# Designing a minibinder against a TPR repeat-containing protein

The target is a TPR repeat-containing protein from Candidatus Magnetoglobus multicellularis str. Araruama.

Target sequence: MHIFSDFSINYYDNSDLAELYRSQGKYEEAESLFQRSLGIIETKLGKDHPHVARTLNNMASGLYRGKYEAETLYKRSLGIYEKILGKDHPSVATTLNNLAGWYYRSQGKCEEAETLYKRCLGIRETRLGKNHQDVAQTLNNLADLYWSQGRYEKAKPLIERSLKIIENIFGKDHPKYITVMNKYS

Starting binder: EEEDEEFLEELRELIREFKELLEKFEEEYEDEEDLDDEMRIQIQIIKEFMQIILEILEDLEEDIEEKKRQ

Folding the sequences together gives this model.
Amino acid sequence: MHIFSDFSINYYDNSDLAELYRSQGKYEEAESLFQRSLGIIETKLGKDHPHVARTLNNMASGLYRGKYEAETLYKRSLGIYEKILGKDHPSVATTLNNLAGWYYRSQGKCEEAETLYKRCLGIRETRLGKNHQDVAQTLNNLADLYWSQGRYEKAKPLIERSLKIIENIFGKDHPKYITVMNKYS
Amino acid sequence: EEEDEEFLEELRELIREFKELLEKFEEEYEDEEDLDDEMRIQIQIIKEFMQIILEILEDLEEDIEEKKRQ
Repeated sequence: MHIFSDFSINYYDNSDLAELYRSQGKYEEAESLFQRSLGIIETKLGKDHPHVARTLNNMASGLYRGKYEAETLYKRSLGIYEKILGKDHPSVATTLNNLAGWYYRSQGKCEEAETLYKRCLGIRETRLGKNHQDVAQTLNNLADLYWSQGRYEKAKPLIERSLKIIENIFGKDHPKYITVMNKYS
Repeated sequence: EEEDEEFLEELRELIREFKELLEKFEEEYEDEEDLDDEMRIQIQIIKEFMQIILEILEDLEEDIEEKKRQ
């Protein structure tokens, strides 16, 4: 399962994972390695390099999920990508999707999440094509947001469009298709 | 020159530590009978993030090594 293309991942805070790894020390070990990696990458490549932005985005989505620190890391990643690659680059869309889902959605900040998802969708549609699997990912995320707000009439066409894309790429027997169907059935 | 060698040694050590931690996560994933589906997904998420960072570090190591040959 790939996190950037997973259409069914719950973007809410998951204390079960933190509890598991805290008791085994793995969370602290992973955090230390991520921090040291960021330091080495910044030192060699400079603080505004795209690899720094990629590392920040991954730290925010993984280790700092749901934590206050994640917003700062995402926004710094977004700033680097926008400056170096342009505001309509696919890497900007990936960071917007993650900030919307892993942070704003998890904090109950639905208006902020919706704004970022819509921007992400626009970029992905223009740059990757309307039938790209990353477009389907964004459609699912936006639909899940509407569904959680009881806005079913807005969610349904997004779900239907996403399912058509997923079916065309992977088929109805693929876990991505089944997971979306089960979530909204 | 000596700073470059010290940096490269630190980078290689970090890569090794990342690989060892990733192996620990893979061992936990193989004992999947005791994990529910949500925990399994979260473990996979962390592993994928670690793999991305490892790729970046390995690319950096190769770039430095290539420049030293030139």

All structures and outcomes here are computed predictions, untested by experiment.

## Round 1: L14Y and F49Y

Binder L14, in helix 1, rests against target L33, R36, S37 and I40. Binder F49, in helix 2, touches target I3, F4, N58, S61 and G62. Do tyrosines here help, hurt or make no difference?

Prediction: They hurt badly, so the starting design remains the parent, the best design so far. Y14 hydrogen-bonds to target L33 and S37, but Y49 loses target I3 and F4, and the binder shifts. Either tyrosine may be too bulky.

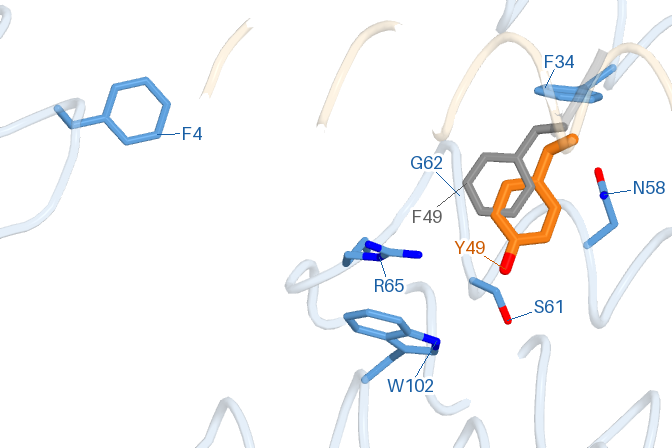
F49Y near target F4, N58, S61 and G62, with the old side chain gray, the new one orange and target residues blue. These views use one predicted model apiece and draw its polar contacts as dashes; some don't hold up in repeat predictions, and the text doesn't count them.

## Round 2: K24E and F49V

Binder K24 forms a salt bridge with target E29, while F49 lies against target I3, F4 and N58. Would binding be better or worse after these substitutions?

Prediction: Better, and both are kept. V49 nestles against target F34 and N58, and binder D4 gains a salt bridge to target K44. Since E24 faces a like charge, the smaller valine is the likelier cause, though it is not tested alone.

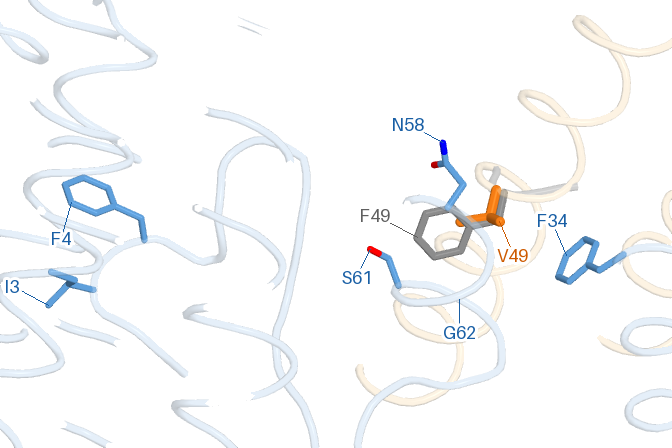
F49V among target I3, F4, F34 and N58.

## Round 3: F7L, E17M, Q42F and I52M

Binder F7 touches target I40, T43 and K44, and E17 pairs with target R36. Binder Q42 hydrogen-bonds to target R65, and I52 meets target R54 and N58. True or false: these substitutions favor binding.

Prediction: False; they disfavor it and are dropped. The binder moves, placing F42 against target Y27, A30 and L63. The salt bridge and hydrogen bond disappear, and the added hydrophobic surface apparently does not compensate.

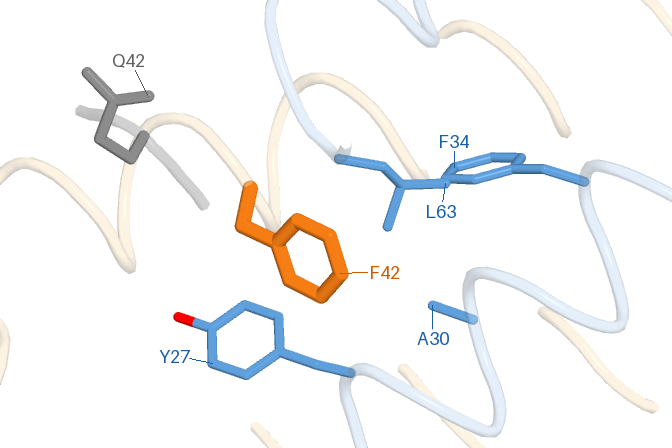
Q42F near target Y27, A30 and L63, with the old binder laid onto the new pose.

## Round 4: F7L and I56Y

Binder F7 covers target I40, T43 and K44, while I56 sits against target I41, H51 and R54. How does this pair rate?

Prediction: It hurts, and the parent stays. L7 loses target T43, while Y56 loses target I41 and only grazes H51 and R54. Neighboring helix 2 contacts also go, suggesting that the ring fits poorly.

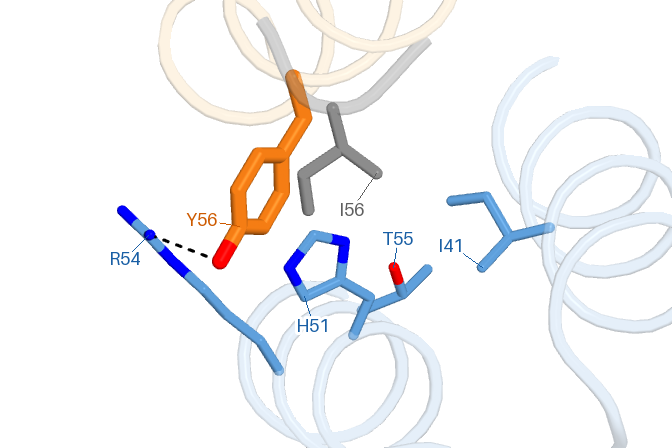
I56Y beside target I41, H51 and R54.

## Round 5: L14Y and M50V

Binder L14 lies along target L33, R36, S37 and I40, and M50 touches target F34. Is binding better or worse with these substitutions?

Prediction: Far worse, and both are discarded. No reliable binding arrangement emerges, so contacts cannot explain the result. Tyrosine may crowd the interface, or valine may fall short of target F34.

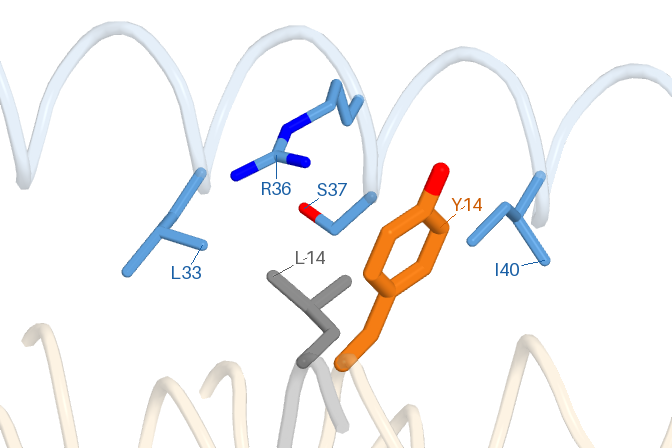
L14Y with target L33, R36, S37 and I40.

## Round 6: M39E and E48R

Binder M39 brushes target L17 and L20, and E48 has no lasting partner. True or false: this pair favors binding.

Prediction: True, and it joins the parent. E39 settles against target L20, and R48 reaches target F7, despite nearing the positive R54. Binder I41, Q42 and I43 also gain contacts, so this end of helix 2 may sit more snugly.

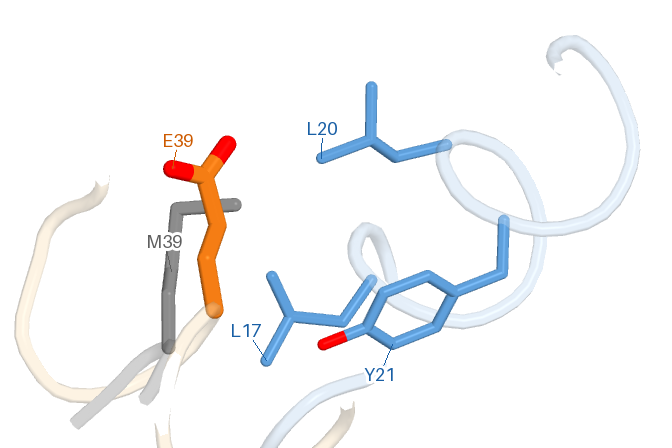
M39E near target L17, L20 and Y21.

## Round 7: L14Y and M50L

Binder L14 again starts against target L33, R36, S37 and I40, and M50 against target F34. Does this pair help, hurt or change nothing?

Prediction: It hurts and is dropped. Y14 hydrogen-bonds to target L33 and S37, while L50 trades target F34 for A30 and L33. The binder shifts, and its F18 and L21 lose contacts. Three setbacks now share L14Y, suggesting crowding, although each includes another substitution.

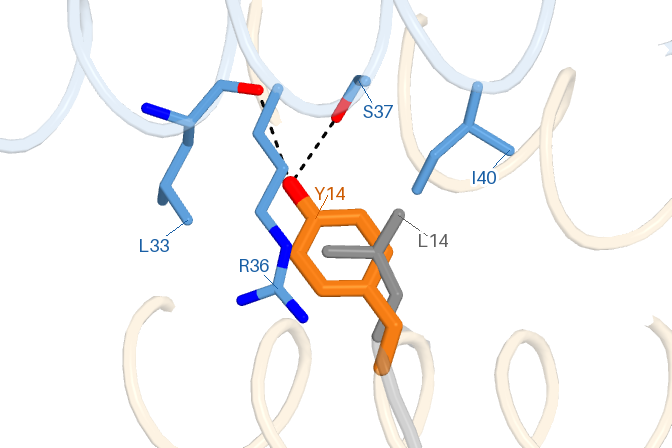
L14Y by target L33, R36, S37 and I40, with the old binder laid onto the new pose.

## Round 8: Y29H, Q42M, E55F and L57Q

Binder Y29 hydrogen-bonds to target Q24, and Q42 to target Y21 and R65. Binder E55 skims target R54, and L57 touches target S37 and I41. Would binding improve or worsen?

Prediction: Neither; it should be similar, and the parent stays. H29, F55 and Q57 find no stable partners. In a shifted pose, M42 meets target Y27, F34 and G62, and binder E38 pairs with target R65, perhaps offsetting the losses.

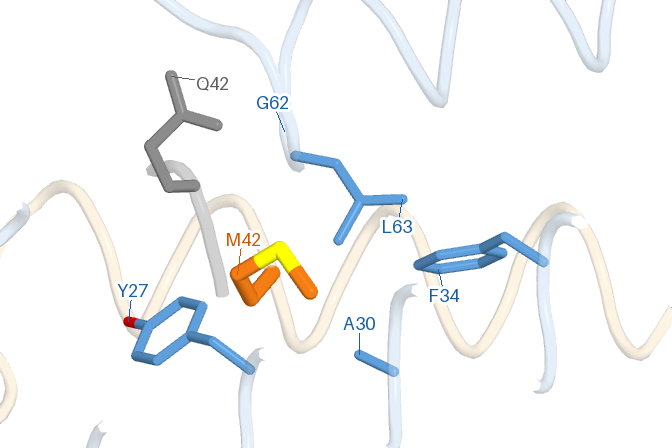
Q42M near target Y27, F34 and G62, with the old binder laid onto the new pose.

## Round 9: L11R and I45V

Binder L11 lightly touches target I40, and I45 rests on target F7. True or false: these substitutions favor binding.

Prediction: False; they strongly disfavor it and are discarded. The binder has no dependable placement, leaving the cause uncertain. Arginine may be unwelcome between the hydrophobic target I40 and the rest of the binder, and valine offers less packing surface.

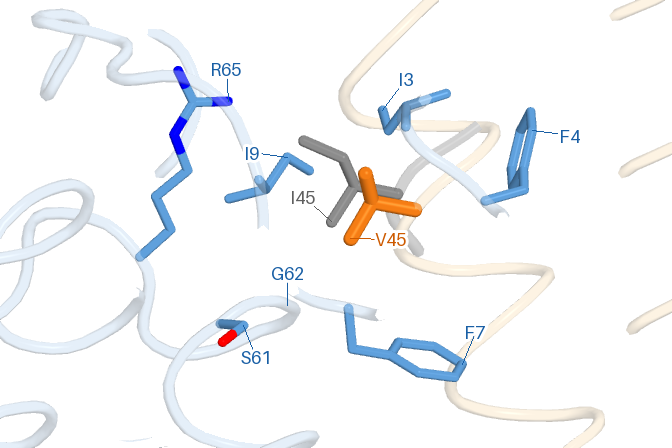
I45V near target I3, F4, F7 and I9.

## Round 10: F7I and I52N

Binder F7 contacts target I40 and K44, while I52 leans on target R54 and N58. How do these substitutions rate?

Prediction: They help, and both carry forward. I7 keeps the same partners, and N52 adds a hydrogen bond to target N58. An amide plausibly suits this polar spot better than a hydrocarbon, but either substitution could contribute.

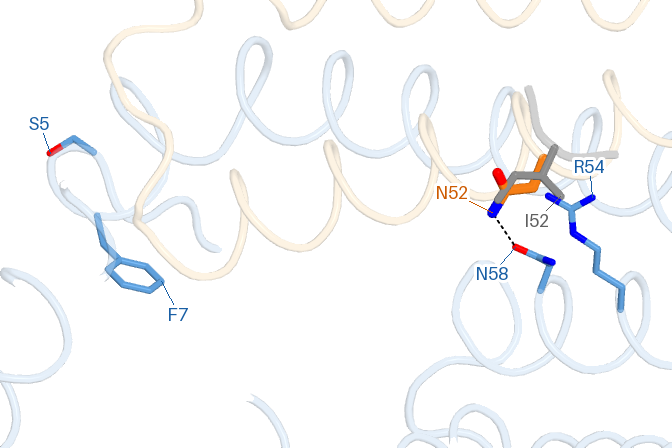
I52N beside target R54 and N58.

## Round 11: F25W, I45R, I53Y and L57N

Binder F25 touches target K26, and I45 grazes target S61 and R65. Binder I53 meets target F34, T55 and N58, and L57 meets target S37 and I41. Would binding be better or worse?

Prediction: Far worse, so none is kept. All four new side chains form hydrogen bonds, Y53 and N57 both to target S37. However, R45 approaches the positive target R65, and the binder shifts, pulling L14 off target L33 and R36. Repulsion and disrupted packing may outweigh the new bonds.

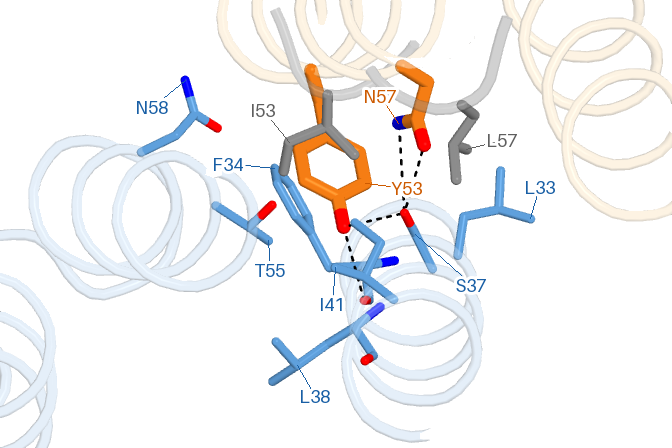
I53Y and L57N near target F34, S37, I41 and T55.

## Round 12: L14W, Y29T, V49I and M50Y

Binder L14 touches target L33, R36 and S37, and Y29 brushes target S23. Binder V49 and M50 share target F34. True or false: this set favors binding.

Prediction: False; it strongly disfavors binding, and the parent stays. No trustworthy arrangement is found. Three interface side chains grow at once, so overcrowding is plausible, though no contacts confirm it.

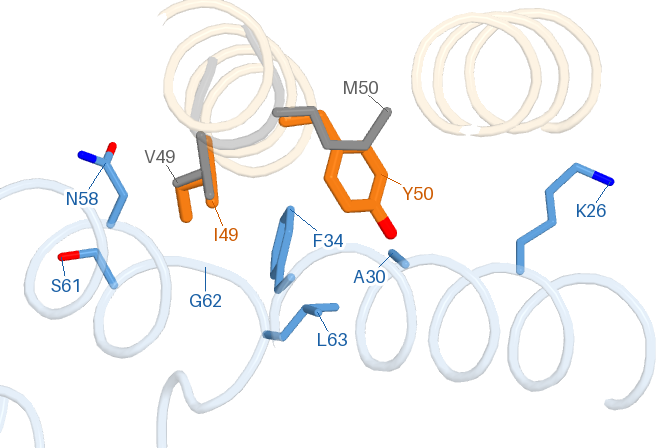
V49I and M50Y near target F34, N58 and G62, with the variant laid onto the earlier design's pose.

## Round 13: E9A and I64T

Binder E9 has no consistent target partner, and I64 touches target K44. Is this pair helpful, harmful or neutral?

Prediction: Neutral, and it is not adopted. A9 stays clear of the target and T64 retains target K44, although binder L14 loses some packing. These peripheral positions seem tolerant.

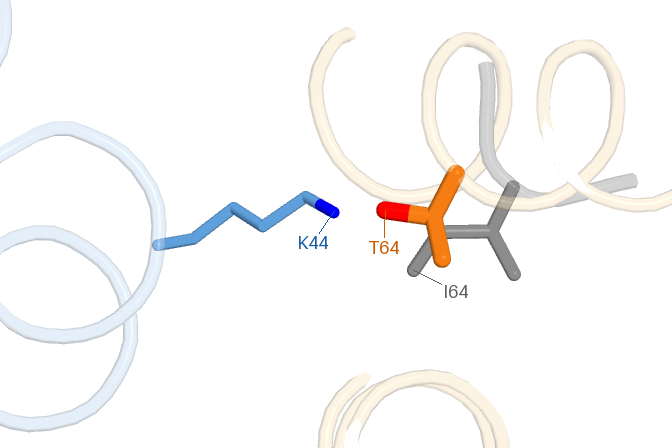
I64T beside target K44.

## Round 14: F18H and F25E

Binder F18 lies against target L33 and F34, and F25 against target K26. Would binding be better or worse afterward?

Prediction: Worse, and both are dropped. H18 adds a hydrogen bond to target S37, while E25 bonds to target Y21 and pairs with K26. Yet binder L14 and L21 lose some partners. The polar gains may not repay the loss of two hydrophobic rings.

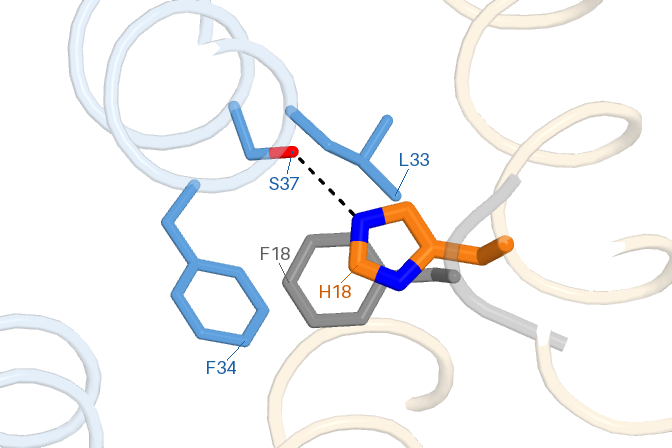
F18H among target L33, F34 and S37.

## Round 15: E17R and L57K

Binder E17 forms a salt bridge with target R36, and L57 rests on target S37 and I41. True or false: these positive side chains favor binding.

Prediction: False; they strongly disfavor it and are discarded. R17 faces the like charge of target R36, K57 finds no lasting partner, and the shifted binder loses its N52 hydrogen bond. Repulsion is a likely contributor, since losing the same packing at binder position 57 is tolerated in round 8.

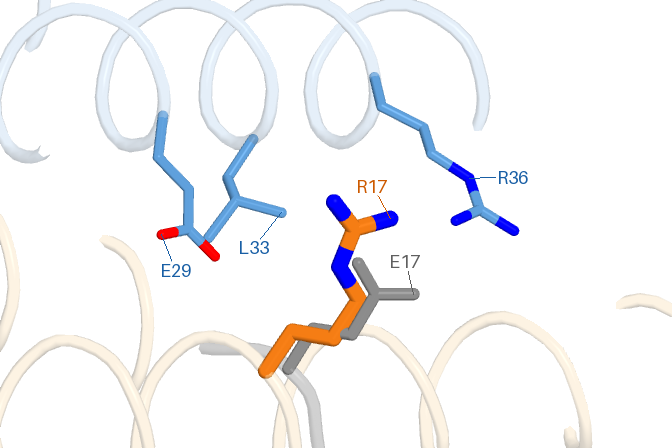
E17R near target E29, L33 and R36.

## Round 16: E17G, E38M, Q42Y and I53E

Binder E17 pairs with target R36, and I53 touches target F34, T55 and N58. Binder E38 and Q42 have no stable partners in this parent. How does this set rate?

Prediction: It helps, and all four are kept. E53 hydrogen-bonds to target S37, T55 and N58, while Y42 packs against target L17 and R65. G17 gives up its salt bridge, but binder E10 and E13 take over, and M38 stays clear of the target. Matching that polar cluster with glutamate is a plausible gain, though it is not isolated.

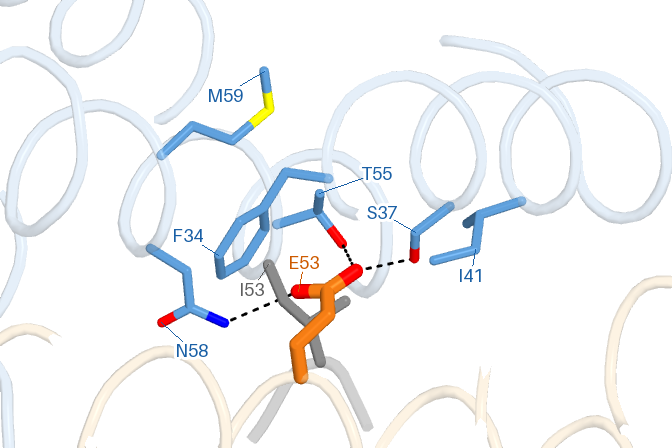
I53E among target F34, S37, T55 and N58.

## What this target wants

The round 16 design is the best overall and is predicted to bind far better than the start, with a confidently modelled interface. It carries F7I, E17G, K24E, E38M, M39E, Q42Y, E48R, F49V, I52N and I53E.

Final binder: EEEDEEILEELRELIRGFKELLEEFEEEYEDEEDLDDMERIYIQIIKRVMQNELEILEDLEEDIEEKKRQ

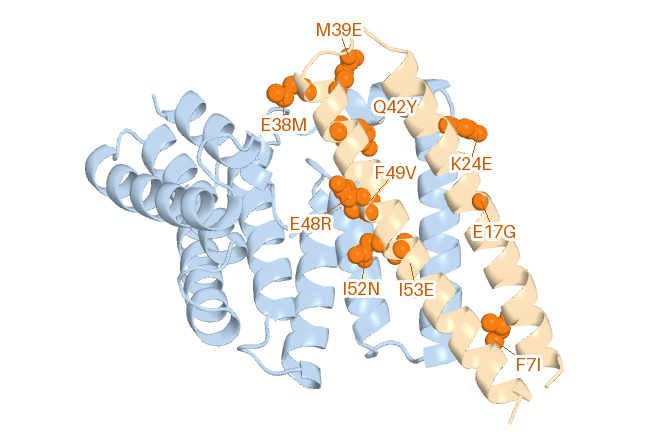
The whole final complex, with the target pale blue, the binder pale orange and side chains that differ from the start as orange spheres.

Because substitutions come in groups, each position's role is an inference. The predictions favor hydrophobic binder residues L14, F18, L21, V49 and M50 around target L33 and F34, with I56 and L57 against target I41 and Y42 against target L17. They also favor polar N52 and E53 at the target's S37, T55 and N58 cluster, and acidic side chains opposite target K26, R36 and K44.

The predictions argue against large rings at binder positions 14, 49 and 56, replacing binder F18, F25, I45 or M50 with the residues tried, and positive charge beside target R36 or R65. New hydrogen bonds appear most useful when the surrounding hydrophobic packing survives.